# Shaping a helical minibinder against HPr

A leucine stands out from a helix on the target, flanked by an isoleucine and an aspartate, so that greasy and charged surfaces lie side by side. The target was the phosphocarrier protein HPr from Anatilimnocola, and the binder was a 93-residue miniprotein. All structures and outcomes described here were predicted by computation, and none was measured in a laboratory.

Target sequence: MSETSAQRTVVVANTQGFHARPAHLFVKLAMSYKCKVQIRKGNQVIDGKSILDLLTLGAGNGTQLQLQATGADAEEAVEALAQLVEGGFGELNENGHEPAAN

Starting binder: DKISKKEVRELLREILELFDEFNDPDEFYSLLEEVLRRVLKLAEKVRGDKEIRKPLEGLAELVVVFMNEDDNPEEAIEIIQKAIRKLIKKLEQ

Predicted starting complex, target first:
Amino acid sequence: MSETSAQRTVVVANTQGFHARPAHLFVKLAMSYKCKVQIRKGNQVIDGKSILDLLTLGAGNGTQLQLQATGADAEEAVEALAQLVEGGFGELNENGHEPAAN
Amino acid sequence: DKISKKEVRELLREILELFDEFNDPDEFYSLLEEVLRRVLKLAEKVRGDKEIRKPLEGLAELVVVFMNEDDNPEEAIEIIQKAIRKLIKKLEQ
């Protein structure tokens, strides 16, 4: 194996998970890296650069995912993508919670 | 398992019908959410057919872009409808 690989387990932090905006942001960020990006949810493994795969993954709040990358920039990609997911895709306030929806 | 091109075209036409009753800009986002939901269901049905799934990826991305941008709803709908009609026509052979 001549390629770097990296992985990191994350938990989806925002209420609606990988809905349209988070999926868009994730794919956009993943596409900025050259490595192969995959996401594992249980027995399901999907292409982290596919909007269809992300939207059909069923990753709601509290879902545990394993981010996997293979390639020269794999460690950087996994770190950046993990921060995006754990940060709730910018849908959390500065205290790490979503604003109340009354 | 594998659905026919005719069935795909019928499902795409059902998606087009969602636009027929749209006349309230405040319902634009929920309209696009329903369109996306149906595109995703169709994508699952054609999982193994790259010739159909690849243009569906493009359609889903188009809808997602409009869901995340402040665009003129009438223009966005027209662009999405045109993309769907183009895919239907491609599938007629």

Initially, binder helix 2 rested against the target's Leu52 and Leu55, while helix 3 ran from the target's Ser50–Asp53 stretch to its Ala20, Arg21 and His24. Each mutant was made from the best design so far, the incumbent, and compared with it.

## Helices 2 and 3 around the target's leucines

The first mutant, L36Y, replaced a helix 2 leucine that lay against the target's Leu55. Predicted affinity fell. The model could not place this binder reliably, so crowding by the larger tyrosine was only a possible explanation.

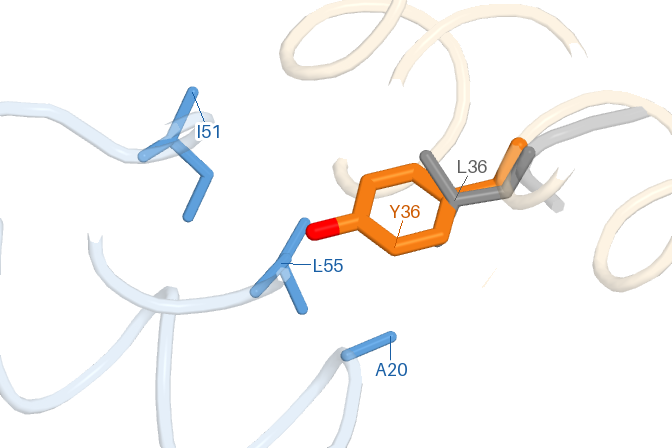
L36Y is laid onto the earlier design's pose, with the old side chain gray, the new one orange, and target Ala20, Ile51 and Leu55 blue. Here and below, any dashes link polar atoms that lie close in one sampled model; the text counts only contacts that most of the models share.

E57Q altered a helix 3 glutamate that touched the target's Leu52 and hydrogen-bonded to its Ser50 and Ile51 backbone. Predicted affinity was about the same, and the starting design stayed. Glutamine kept the Ser50 bond and Leu52 contact but lacked the backbone bond, suggesting that a negative charge was dispensable in this setting.

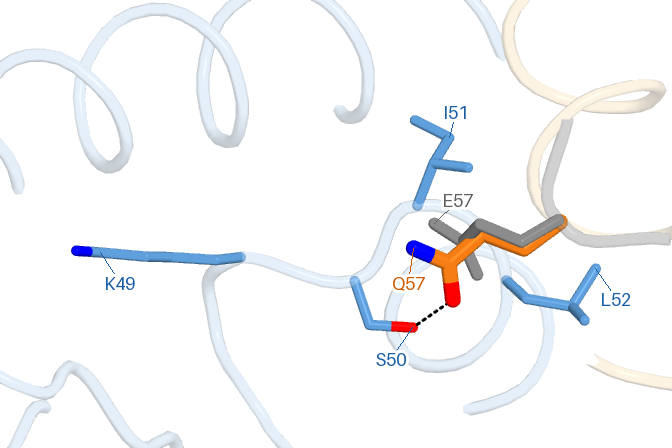
E57Q is shown with target Lys49, Ser50, Ile51 and Leu52.

One turn along, E61F replaced a glutamate that only grazed the target's Ile51. The modelled interaction got stronger, and this mutant became the incumbent. Phenylalanine settled against the target's Val27 and Ile51, probably covering a nonpolar patch that a carboxylate suited poorly.

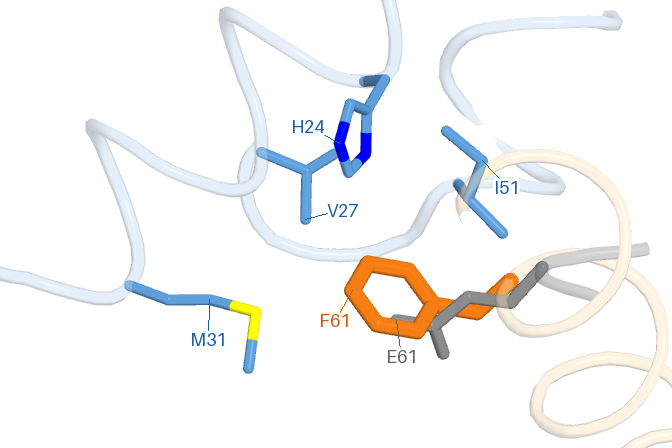
E61F is shown with target His24, Val27, Met31 and Ile51.

A43G removed a helix 2 methyl group that touched the target's Leu52. The mutant was superior by the score and was carried forward. Glycine made no steady contact, but binder Glu44 now hydrogen-bonded to target Thr56, and binder Arg47 formed a salt bridge with target Asp53. Removing the methyl may have let these neighbours approach more closely.

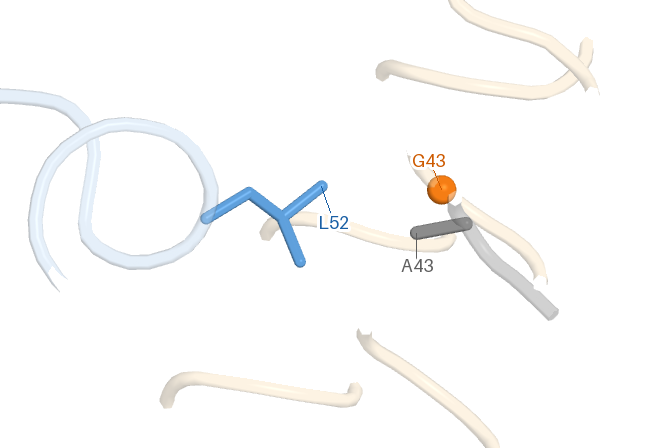
A43G appears beside target Leu52.

L36I/L40Y changed two binder leucines that met the target's Leu55, with Leu40 by now also reaching its Leu52 and Thr56. Predicted affinity fell sharply. Both new residues still touched Leu55, while Tyr40 lacked the Leu52 contact and binder Leu56 gained one. These modest shifts did not explain so large a drop, and neither replacement could be blamed alone.

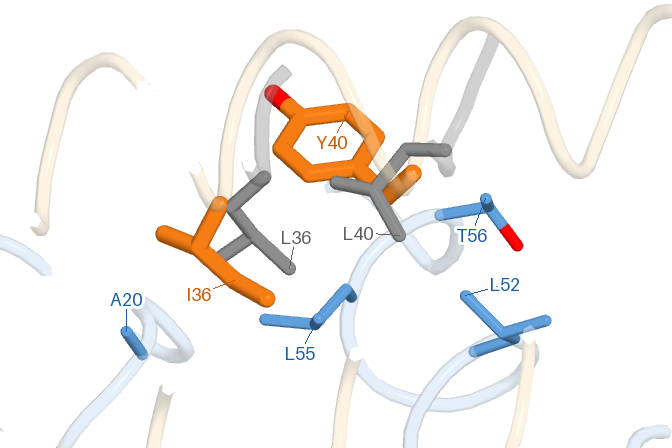
L36I/L40Y is shown with target Ala20, Leu52, Leu55 and Thr56.

## The target's Ser50–Thr56 stretch

D49N/R53Y/E57D/E78R involved two binder residues without steady target contacts, Asp49 and Glu78, and two at the interface. Binder Arg53 touched target Leu52 and formed a salt bridge with target Asp53. Binder Glu57 by now hydrogen-bonded to the target's Ser50 and the backbone of its Ile51 and Leu52. Predicted affinity rose, and all four replacements were kept.

The new Tyr53 lay against target Leu52 and hydrogen-bonded to both side chain and backbone of target Asp53. Binder Asp57 preserved the glutamate's hydrogen bonds, while Asn49 and Arg78 stayed uninvolved. Binder Arg47 took over from Glu44 in bonding to target Thr56, and binder Leu56 took over from Leu40 against target Leu52. Backbone amides near the start of a helix often welcome a carboxylate, and aspartate may have supplied one with less flexibility to lose, although no replacement was isolated.

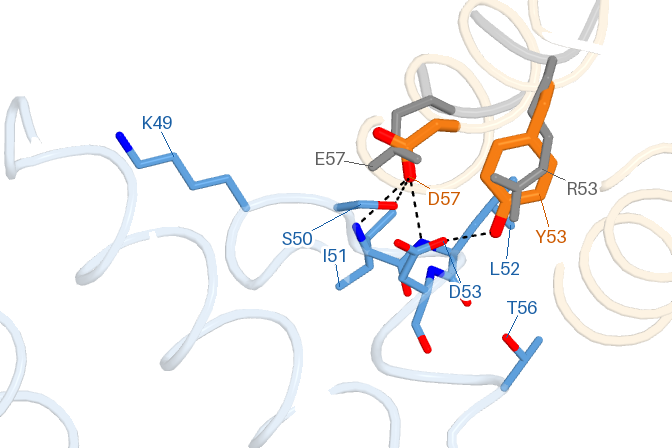
R53Y/E57D is shown with target Lys49, Ser50, Ile51, Leu52, Asp53 and Thr56.

In L36P/L40N/A60S/V64I, the binder's old leucines had touched target Leu55, its alanine target Leu52, and its valine target His24 and Ile51. The mutant was far less likely to bind, by the model, and no dependable pose emerged. Proline could have disrupted helix 2, while asparagine and serine brought polar groups to a greasy face.

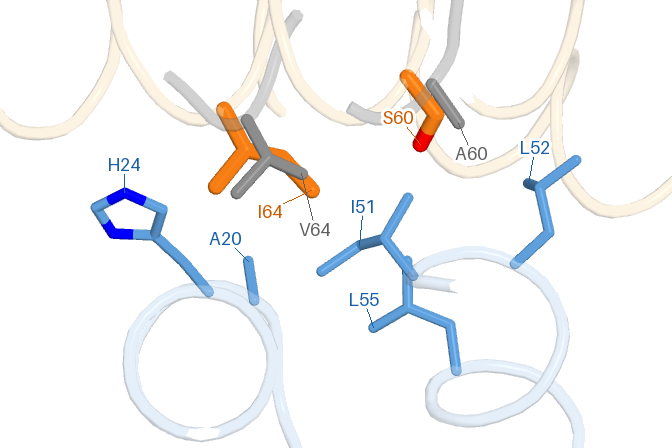
A60S/V64I appears with target Ala20, His24, Ile51, Leu52 and Leu55.

L36E again exchanged a binder leucine resting on target Leu55. The modelled interaction got weaker. Glutamate only brushed the target's Ala20 and Leu55, and binder Tyr53 lost its bond to the backbone of target Asp53. Together with L36Y, this suggested that position 36 favored a nonpolar side chain of moderate size.

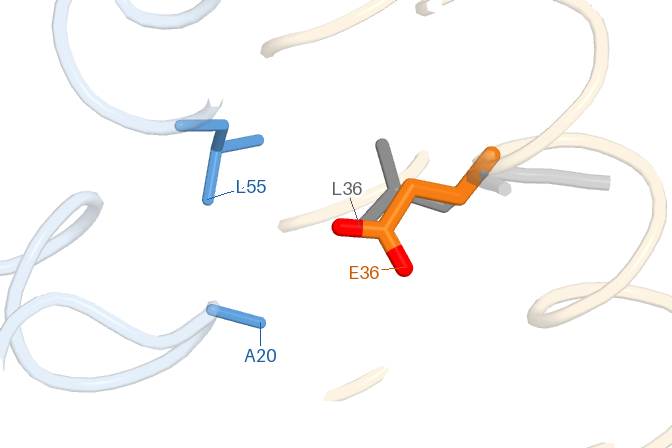
L36E appears beside target Ala20 and Leu55.

L40K/E44K/L56Y/F61G spanned both helices. Binder Leu40 had touched target Leu55, Glu44 had grazed target Thr56, Leu56 had met target Leu52, and Phe61 had covered target His24, Val27 and Ile51. The mutant was inferior by the score. Lys40, Lys44 and Tyr56 each contacted the same partner as before, but Gly61 scarcely reached Ile51. Loss of the ring was a plausible cause, consistent with E61F, though the other replacements may have contributed.

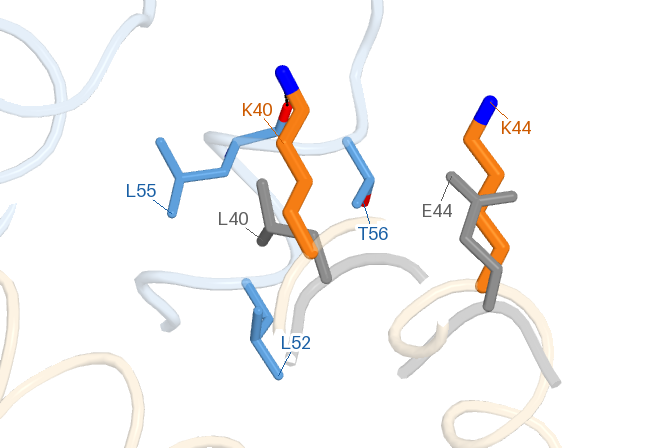
L40K/E44K is shown with target Leu52, Leu55 and Thr56.

L40R/R47K/D57P/V65A changed the binder's leucine on target Leu55, its loop arginine bonded to target Asp53 and Thr56, its aspartate at target Ser50–Leu52, and a valine skimming target His24. Predicted affinity was far lower, and the binder's placement was uncertain. Proline cannot reproduce aspartate's side-chain hydrogen bonds and tends to distort helices, which made it one reasonable suspect.

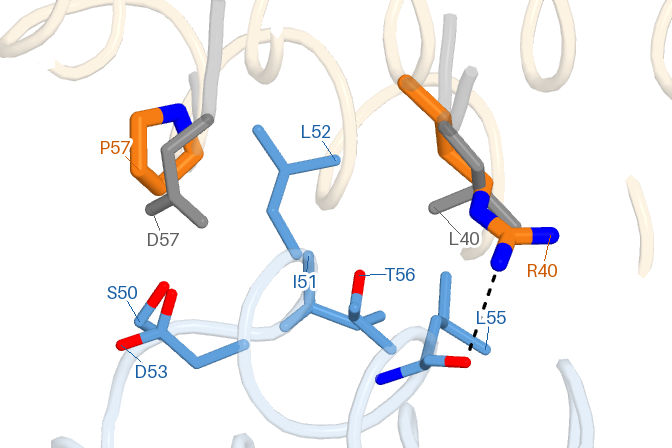
L40R/D57P is shown with target Ser50, Ile51, Leu52, Asp53, Leu55 and Thr56.

E44T replaced the helix 2 glutamate that lightly touched target Thr56. The modelled interaction was essentially unchanged, so Glu44 stayed. Threonine did rest against Thr56, but that contact apparently brought little net benefit.

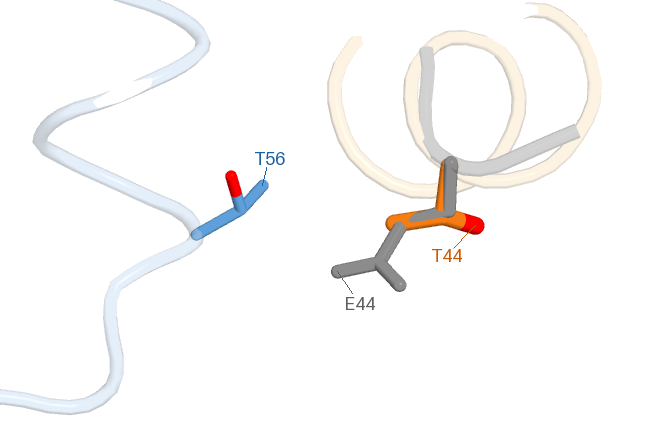
E44T appears beside target Thr56.

## The target helix bearing His24

V65T/N68F altered the far end of helix 3, where binder Val65 skimmed target His24 and binder Asn68 lay against target Arg21 and His24. This mutant was more likely to bind, by the model, and became the incumbent. Thr65 hydrogen-bonded to His24, and Phe68 covered the target's Ala20 and Arg21. Binder Glu69 also reached His24, while binder Met67 left Ala20. A hydroxyl suits histidine's ring nitrogens, and an aromatic ring can lie along arginine, so either replacement or both may have helped.

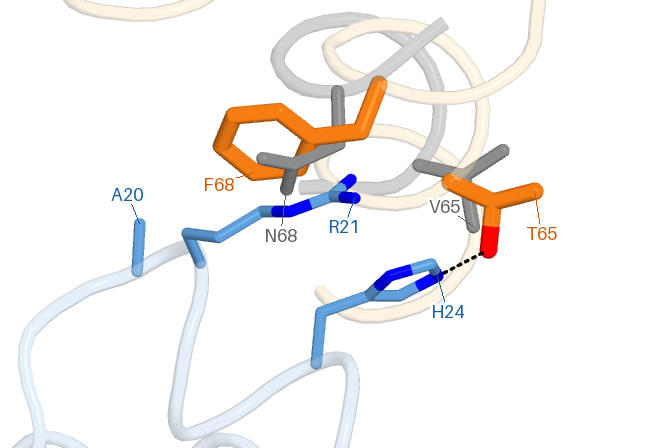
V65T/N68F is shown with target Ala20, Arg21 and His24.

## The binder's cradle for target Ile51 and Leu52

L40A/R47P/L56E/D57V replaced the binder's leucines on target Leu55 and Leu52, its arginine at target Asp53 and Thr56, and its aspartate at target Ser50–Leu52. The modelled interaction got much weaker. With no trustworthy pose, the cause remained open, but the mutant had given up both nonpolar surface and hydrogen-bonding side chains.

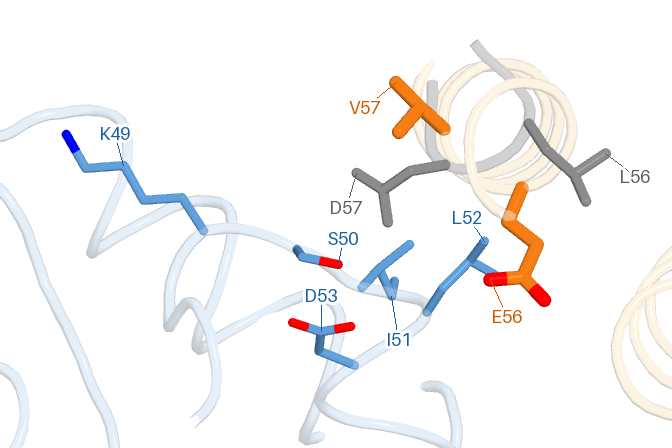
L56E/D57V is laid onto the earlier design's pose, with target Lys49, Ser50, Ile51, Leu52 and Asp53.

Before E44W/D57E/V64Q/T65V, binder Glu44 touched target Thr56, Asp57 bonded to target Ser50–Leu52, Val64 met target His24 and Ile51, and Thr65 bonded to that histidine. Predicted affinity fell steeply, and the model found no convincing arrangement. Glutamate at 57 and valine at 65 had both served in earlier incumbents, so suspicion leaned toward the bulky tryptophan or the polar glutamine, without proof.

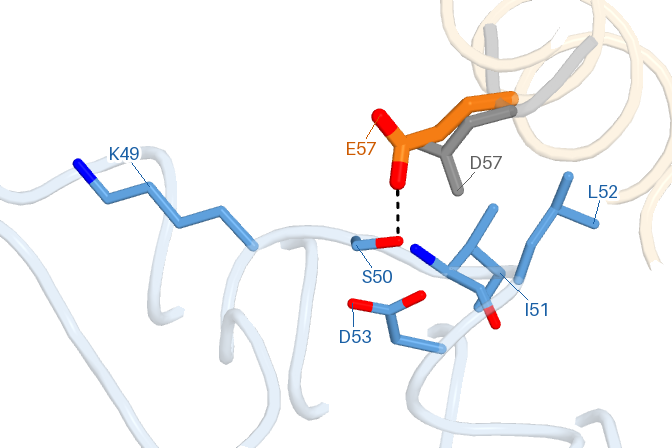
D57E is shown with target Lys49, Ser50, Ile51, Leu52 and Asp53.

L36I/G43L/A60L/V64I changed binder Leu36 on target Leu55, Gly43 and Ala60 beside target Leu52, and Val64 on target His24 and Ile51. The mutant was far inferior by the score. Leu43 touched Leu52, Leu60 met Ile51 instead, and Ile64 kept valine's partners. However, binder Ile36 and Leu40 lost Leu55, and binder Glu44 and Arg47 lost their contacts with target Thr56. Larger residues at 43 and 60 may have wedged helix 2 away, a reading that agreed with A43G.

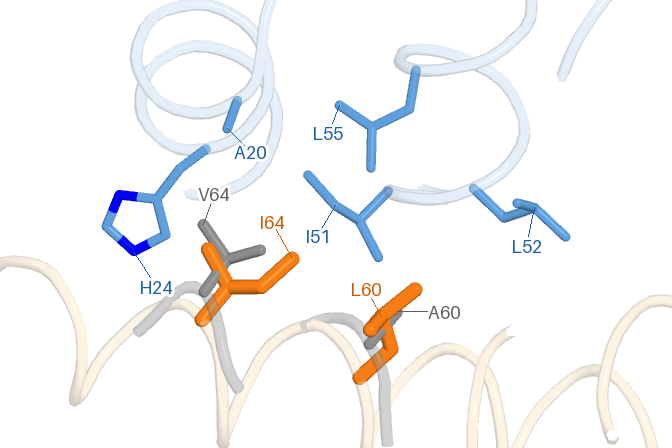
A60L/V64I appears with target Ala20, His24, Ile51, Leu52 and Leu55.

Y53R/D57W exchanged the binder's tyrosine at target Leu52 and Asp53 and its aspartate at target Ser50–Leu52. Predicted affinity was much lower, with no reliable pose to inspect. Arginine had been tolerated at binder position 53 initially, so tryptophan seemed the likelier cause, being large and unable to accept hydrogen bonds as aspartate did.

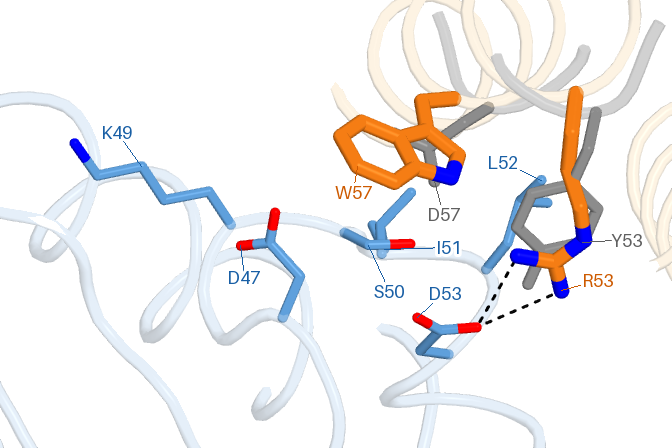
Y53R/D57W is shown with target Asp47, Lys49, Ser50, Ile51, Leu52 and Asp53.

## The interface as a whole

The best design was the incumbent established by V65T/N68F. It carried A43G/D49N/R53Y/E57D/E61F/V65T/N68F/E78R, and its predicted affinity was far higher than that of the starting binder.

Final binder: DKISKKEVRELLREILELFDEFNDPDEFYSLLEEVLRRVLKLGEKVRGNKEIYKPLDGLAFLVVTFMFEDDNPEEAIRIIQKAIRKLIKKLEQ

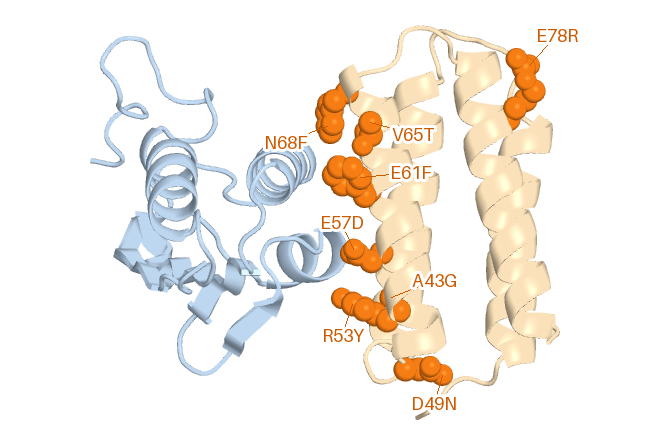
The whole final complex shows the target in pale blue and the binder in pale orange, with side chains that differ from the start as orange spheres.

The predictions favored a binder that surrounded the target's exposed leucines without crowding them. Binder Leu36 and Leu40 covered target Leu55, while Tyr53, Leu56 and the small Ala60 cradled target Leu52, with glycine at 43 apparently leaving room. Around this core, they favored a hydrogen-bond acceptor at binder position 57 for target Ser50 and the adjoining backbone, with binder Arg47 and Tyr53 engaging target Asp53.

Farther along helix 3, the favored design placed an aromatic ring at 61 over the target's His24, Val27, Met31 and Ile51, and another at 68 over its Ala20 and Arg21. Binder Val64 and the Thr65 hydroxyl met target His24, and binder Glu69 paired with target Lys28. The predictions disfavored tyrosine or glutamate at binder position 36. Less certainly, because the replacements came in groups, they argued against prolines in the contact helices, bulk at 43 and 60, polar groups in the greasy core, and side chains at 57 that could not accept a hydrogen bond.